Mutating a minibinder against a Weissella muntiaci protein

The target, a putative zinc ribbon domain-containing protein: MEKFCQSCAMPLNTKNLGSEQDGSASMMYCELCYQNGVFTNPEISFTEMLAVGKAGIDQSSSNFITKFMLKALYPASLKRTTRFKNAH

The starting binder, 89 residues long: SEEEVEELIEEFEELFEEIEEDDDLFEDFEEAVEEFDEAKHGHEGDLSEEELIYMIILARRLLKGDRKAWLKAMREVLIRFLRRLAANQ

Here is the predicted structure of the unmutated complex.
């Protein structure tokens, strides 16, 4: 199991894994990005995913400095994912 | 735990290296710091939060013209913050 979703870069755990077509848990992607063996957002761009991820961080319960830290590092984290490492 | 913190610090080091080497990532990082600078005006934290906010802003103003020095300073401030969070566990 990857430590971070290879689509949106969010941390993975046993509660947020996506699903394969046969119902088994994904080893690479979170449930928001990947369901039933397909991406839920198949045409999303790197720039669009950046906006989605930053909005998610802003909506989290994290403190002010933690939100800054996560948003500041997020573009680099997203660029490292399997889905976006060749984008831009 | 201490092991988890050290793993996160290693991830931070790798991310900062990539930000230093990629102009687009560096621009994104600068934008995040600018947003933070603007957002801090509405935030009222305790003294330790105010100290960290001050160090982030001061590093930006003193080192903005030196990408390597600035990113090194930001990394050190953020690692200090991460260790402080872990110590409160």
């Amino acid at each position: 199991m990857e430590k971070f979703c290879q689509s949106c870069a969010m941390p993975l755990n046993t509660k947020n894994l996506g699903s394969e077509q046969d119902g088994s848990a994904s080893m690479m992607y979170c449930e928001l990005c990947y369901q039933n063996g397909v991406f839920t957002n198949p045409e999303i761009s790197f720039t669009e995913m950046l906006a989605v991820g930053k909005a998610g961080i802003d909506q989290s319960s994290s403190n002010f400095i933690t939100k800054f830290m996560l948003k500041a590092l997020y573009p680099a984290s997203l660029k490292r994912t399997t889905r976006f490492k060749n984008a831009h | 735990s201490e092991e988890e913190v050290e793993e996160l610090i290693e991830e931070f080091e790798e991310l900062f290296e990539e930000i230093e080497e990629d102009d687009d990532l560096f621009e994104d990082f600068e934008e995040a710091v600018e947003e933070f600078d603007e957002a801090k005006h509405g935030h009222e934290g305790d003294l330790s939060e105010e100290e960290l906010i001050y160090m982030i802003i001061l590093a930006r103003r003193l080192l903005k013209g030196d990408r390597k020095a600035w990113l090194k300073a930001m990394r050190e401030v953020l690692i200090r913050f991460l260790r402080r969070l872990a110590a409160n566990q």

The site is a largely helical stretch of the target, with hydrophobic F64, I65, F68, M69, A72, L73, P75 and A76 followed by basic K79 and R80. Binder helix 1 runs past L73 and R80 and reaches the target's loop residue K3. Helix 2 spans K79 to F64, while helices 3 and 4 gather around I65 and F68. All structures and outcomes here are computed, not measured, and real binding may differ.

Each step mutates the parent, the best binder so far.

1. Q: What does F12M/I19Y/L25Y do to the interaction with the target? A: It is predicted to loosen it. Binder Y19 gains a hydrogen bond to the backbone of target A72, but M12 gives up target M69 and Y25 gives up P75. The salt bridge from binder E7 to target K3 also goes, and these losses may outweigh the gains.

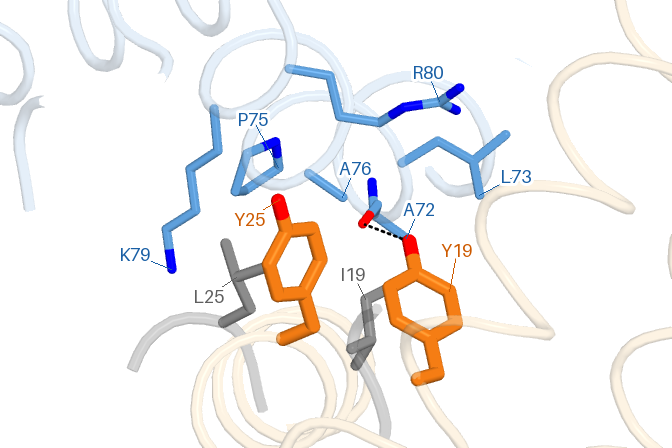
L25Y and I19Y beside target A72, L73, P75, A76, K79 and R80, with old side chains gray, new ones orange and target residues blue. Throughout, dashed lines are the polar contacts of just the one model drawn; the text goes by what most predictions agree on, which may be fewer bonds.

2. Q: Is L25F/A32I likely to strengthen binding? A: No, it is predicted to weaken it greatly. In the parent's helix 2, L25 rests against target P75, A76 and K79, and A32 faces target A72. Larger side chains may crowd this face, but the mutant cannot be placed reliably, so that is a guess.

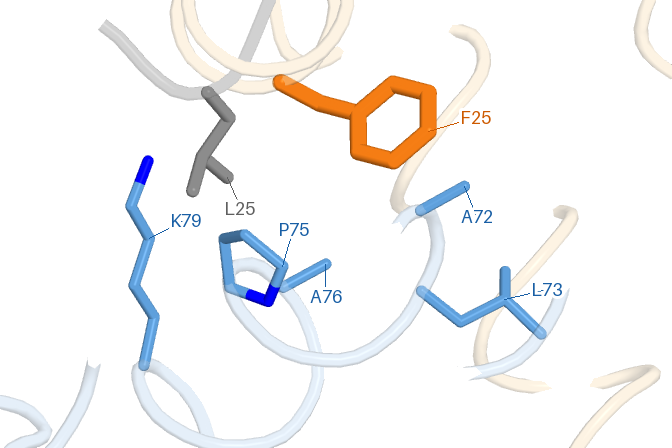
L25F with target A72, L73, P75, A76 and K79.

3. Q: Which direction does affinity move with E11F/H43Y/L52F? A: Upward, by prediction, and this becomes the parent. In helix 1, position 11 trades a salt bridge to target R80 for aromatic packing against F4, S77 and R80. Binder Y43 keeps the loop's contact with target F64, and F52 only grazes I65. The broader contact of F11 is a plausible cause, though it is not tested alone.

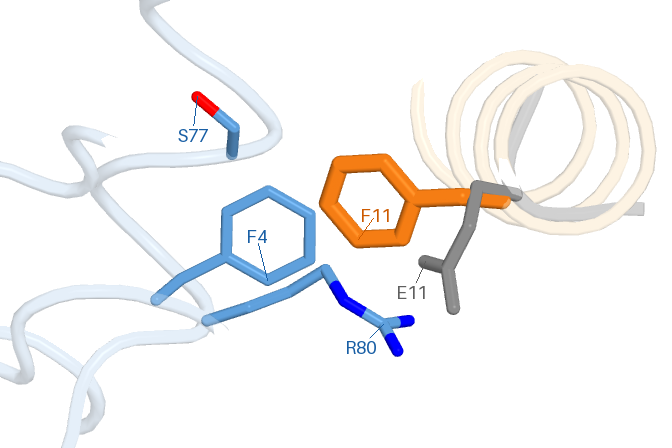
E11F with target F4, S77 and R80.

4. Q: What does L15F/F29L/V33F do to the interaction? A: It is expected to loosen it sharply. The parent's L15 nestles among target L73, A76, S77 and R80, while F29 and V33 in helix 2 meet target A72 and F68. No dependable arrangement emerges for the mutant, so contacts cannot show which mutation is responsible.

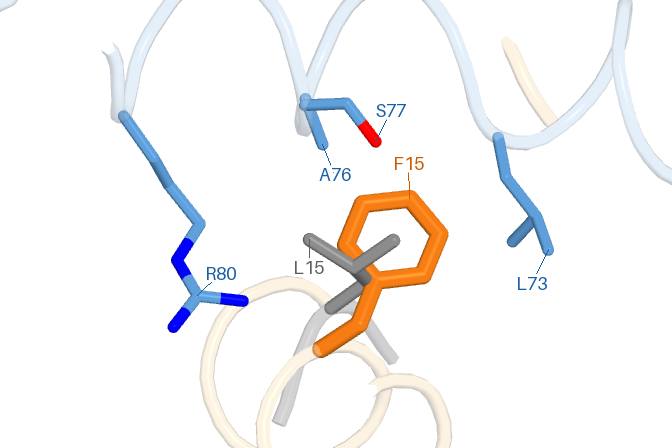
L15F with target L73, A76, S77 and R80.

5. Q: Is L78M/L82M likely to strengthen binding? A: Yes, by prediction, and both helix 4 mutations are carried forward. Binder M78 keeps target F68 and M69, and M82 reaches M69 where leucine has no stable partner. Binder F52 also settles against target I65, F68 and M69, although binder F12 and I53 lose contacts. Flexible methionines may fit this hydrophobic patch better than branched leucines.

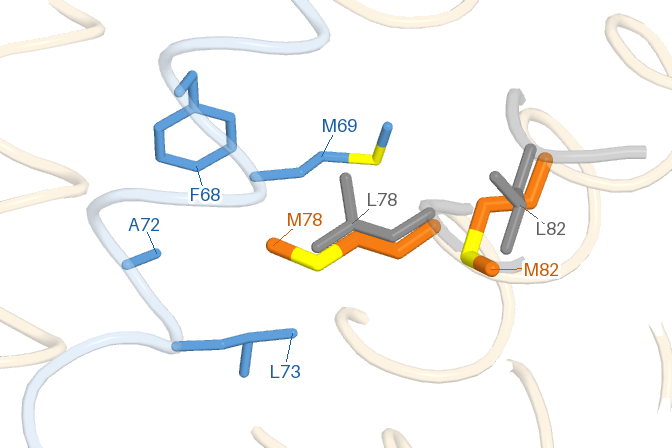
L78M and L82M with target F68, M69, A72 and L73.

6. Q: Which way does affinity move with F12L/F16Y/L25F? A: Steeply downward in the prediction. Binder Y16 keeps target L73, but the smaller L12 scarcely reaches it. Binder F25 leaves target P75 and K79 for L73, and the salt bridge from binder D22 to K79 breaks. L25F also features in step 2, which makes it a suspect without isolating it.

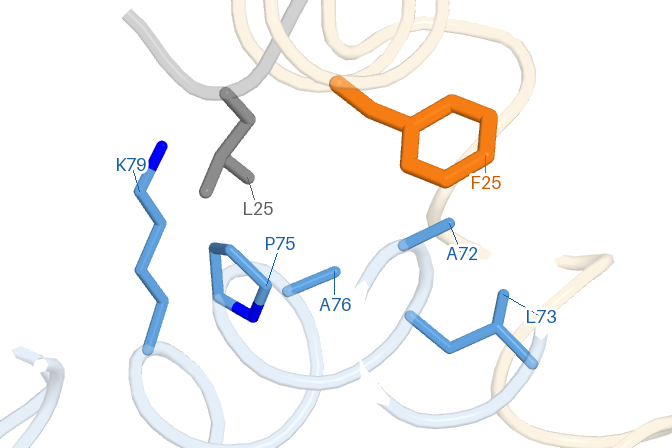
L25F beside target A72, L73, P75, A76 and K79.

7. Q: What does F36G/F52L do to the interaction? A: It greatly loosens the modelled interaction. Glycine removes the helix 2 ring that covers target F64 and F68, and may also destabilize the helix. In helix 3, L52 retains target I65 but lets go of F68 and M69. Both mutations strip cover from the same hydrophobic patch, a likely source of the loss.

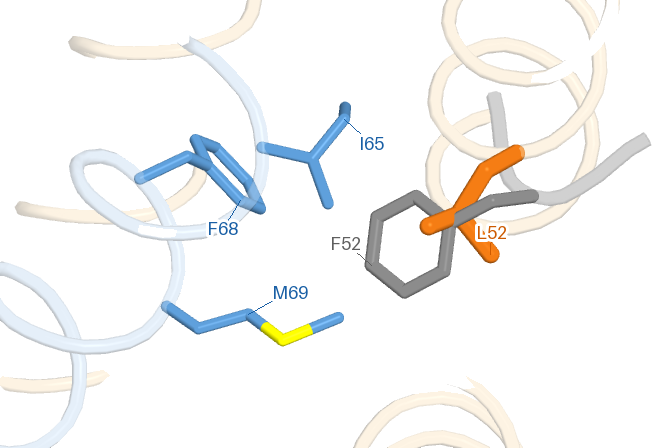
F52L with target I65, F68 and M69.

8. Q: Is E49Q/M82E likely to strengthen binding? A: No, it is expected to weaken it severely. Binder Q49, in helix 3, keeps target I65 and adds N63. Binder E82 loses methionine's contact with target M69 and only brushes T66. A charge is costly to shield from water beside nonpolar residues, so M82E seems the likelier cause.

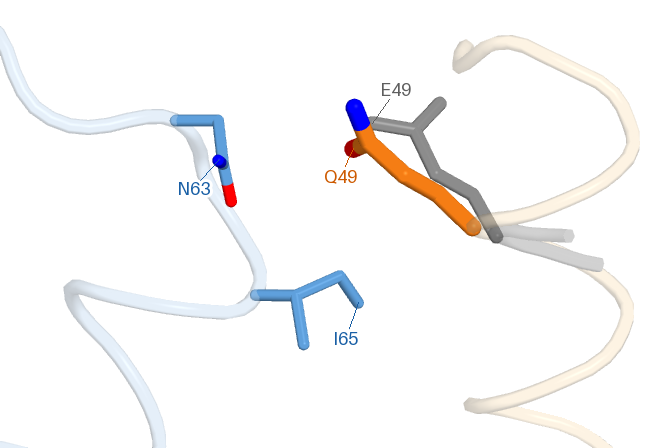
E49Q with target N63 and I65.

9. Q: Which direction does affinity move with L8I/F12Y? A: Predicted affinity rises, and this helix 1 pair joins the parent. Binder I8 engages target F4, whereas L8 has no lasting contact. Binder Y12 keeps target L73 and extends to L70. Together they appear to widen the hydrophobic footprint, though their shares cannot be separated.

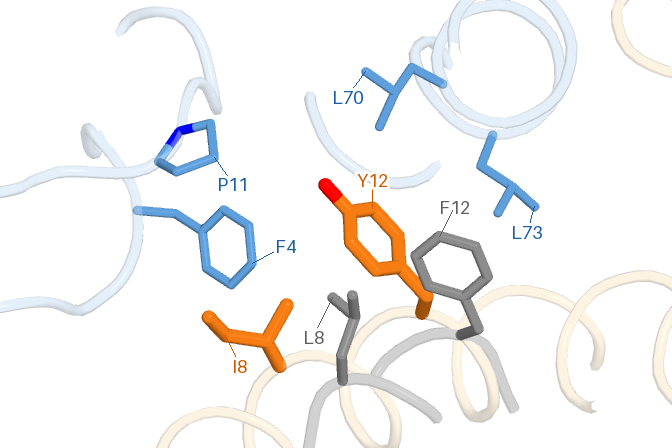
F12Y and L8I with target F4, P11, L70 and L73.

10. Q: What does E4D/E7A do to the interaction? A: It is computed to loosen it. Alanine cannot keep the salt bridge from binder E7 to target K3, and the shorter D4 loses a glancing touch with that lysine. Binder I8 also parts from target F4, suggesting that these glutamates help hold the start of helix 1 against the target's loop.

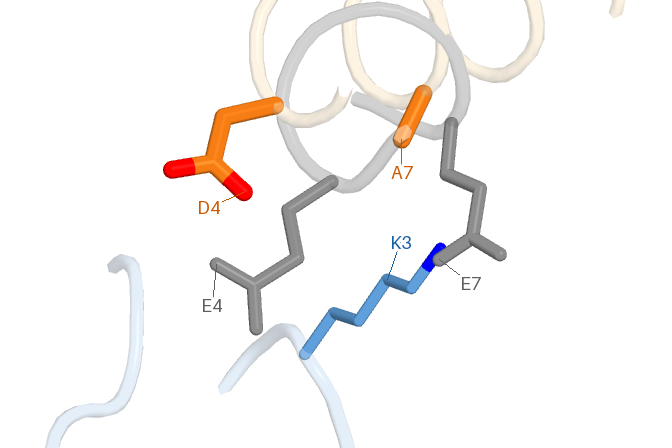
E7A and E4D with target K3.

11. Q: Is A32S/F81M/L85I likely to strengthen binding? A: No, it is predicted to be about neutral, and the parent stays. Binder S32 is still small and still meets target A72. In helix 4, M81 keeps target M69 but loses I65, and position 85 remains marginal. A new salt bridge from binder D28 to target K54 may offset the lost packing.

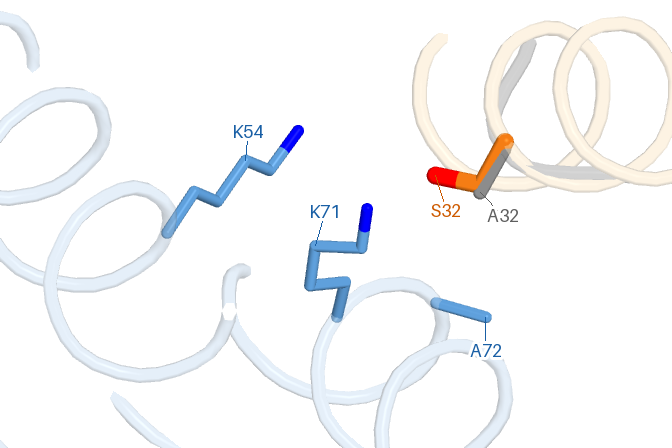
A32S with target K54, K71 and A72.

12. Q: Which way does affinity move with L15V/L58R? A: It is expected to fall. Binder L15 contacts target A76, S77 and R80, while the shorter valine meets L73 and A76. That lost reach may matter. Position 58, in helix 3, stays off the interface, so any effect of its new charge is presumably indirect.

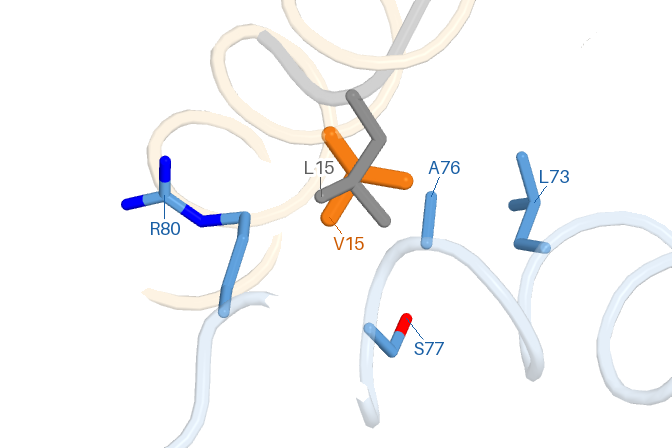
L15V with target L73, A76, S77 and R80.

13. Q: What does E7D/D24E/A39F do to the interaction? A: It is predicted to loosen it greatly. Binder D7 preserves the salt bridge to target K3, and E24 merely skims target H88. Binder F39 meets target F64 as alanine does, while neighboring K40 loses that contact. Crowding is possible, but the contacts do not explain so large a drop.

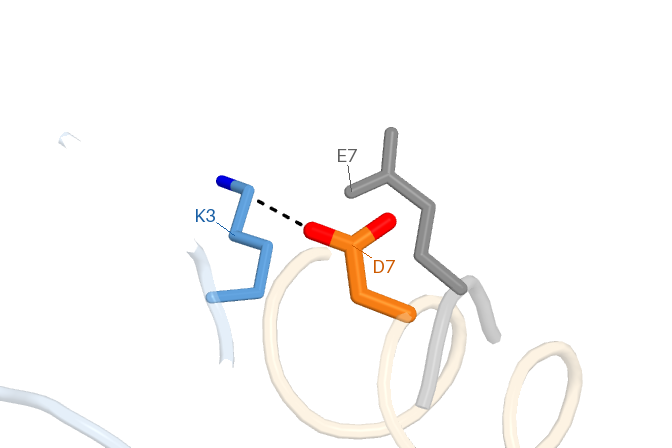
E7D with target K3.

14. Q: Is D24S/F52L likely to strengthen binding? A: No, it is expected to weaken it. Binder position 24 has no regular target partner before or after. Binder L52 holds target I65 and M69 but, as in step 7, misses F68, which suggests that phenylalanine spans this patch better.

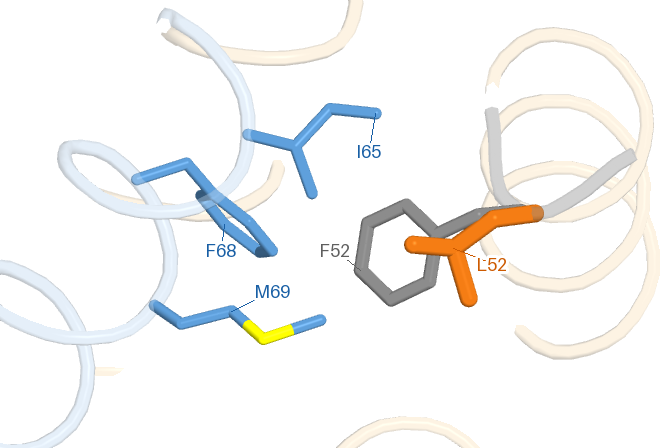
F52L beside target I65, F68 and M69.

15. Q: Which direction does affinity move with F11K/A39L? A: Far downward, as modelled. Binder K11 keeps target F4 but loses S77 and R80, whose positive charge may repel it. Binder L39 still meets target F64. Step 13 also enlarges A39 and fares very poorly, so either mutation could contribute.

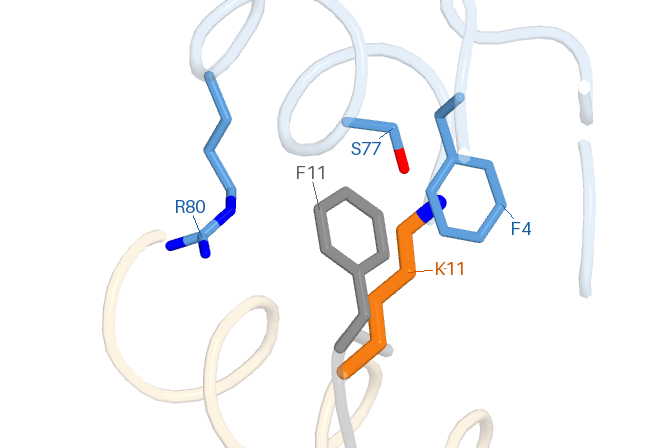
F11K with target F4, S77 and R80.

16. Q: What does E14D/F52W do to the interaction? A: It loosens the predicted interaction. Binder D14 seems too short to keep glutamate's salt bridge with target R80. Binder W52 loses target F68 and M69 and hardly meets I65, so a bigger ring brings less contact here.

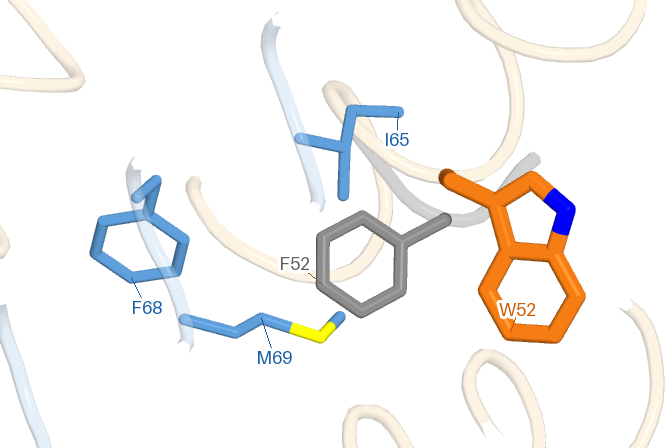
F52W with target I65, F68 and M69.

17. Q: Is L25V/I56L likely to strengthen binding? A: No, it is predicted to weaken it. In helix 3, L56 makes fuller contact with target F68, but binder V25 loses target P75. Binder I8, F11 and Y12 shed contacts too, hinting at a shift in how helix 1 sits.

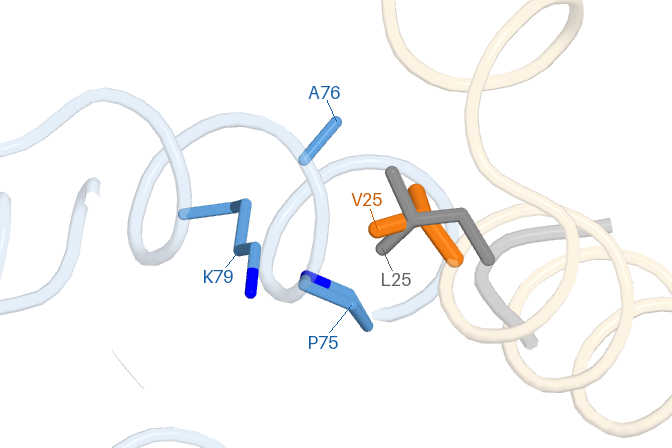
L25V with target P75, A76 and K79.

18. Q: Which way does affinity move with E7I/E14R/F29Y? A: Computed affinity goes down. Binder I7 still touches target K3 but cannot pair with its charge, and R14 replaces a salt bridge with a positive charge beside target R80. Binder Y29 keeps target A72 and adds L73, apparently too little to compensate.

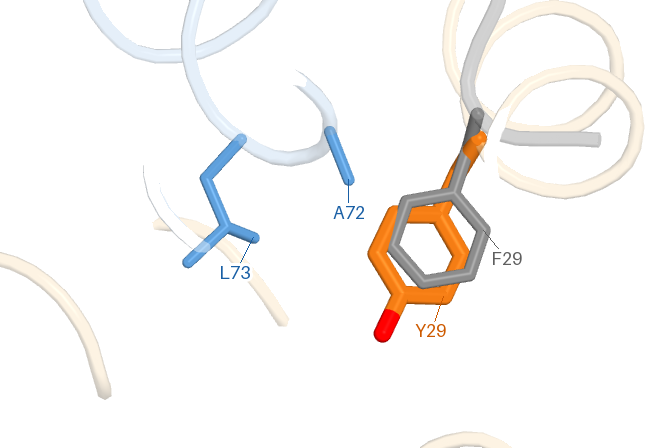
F29Y with target A72 and L73.

The best design comes from step 9. It carries L8I/E11F/F12Y/H43Y/L52F/L78M/L82M and is predicted to bind far better than the start, with a confidently modelled interface.

Its sequence: SEEEVEEIIEFYEELFEEIEEDDDLFEDFEEAVEEFDEAKHGYEGDLSEEEFIYMIILARRLLKGDRKAWLKAMREVMIRFMRRLAANQ

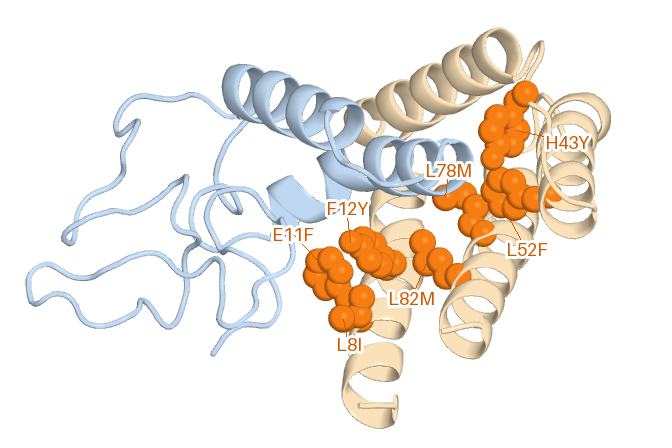
The whole final complex, with the target pale blue, the binder pale orange and side chains that differ from the start as orange spheres.

The predictions favor broad hydrophobic cover of target F64, I65, F68 and M69, supplied by binder aromatics F36, Y43, F52 and F81 and flexible M78 and M82. Along helix 1, they favor I8 and F11 against target F4, Y12 against L70 and L73, and L15 against A76, S77 and R80. At the rim, they favor acidic partners for the target's basic residues: binder E7 for K3, and E14 and E18 for R80.

Because mutations come in groups, the cautions are inferences. The predictions favor keeping leucine at binder positions 15 and 25, small side chains at 32 and 39, and phenylalanine over leucine or tryptophan at 52. They disfavor removing the ring at 36, losing the salt bridges at 7 and 14, adding positive charge at 11 or 14, and placing an acid at 82 beside the target's hydrophobic patch.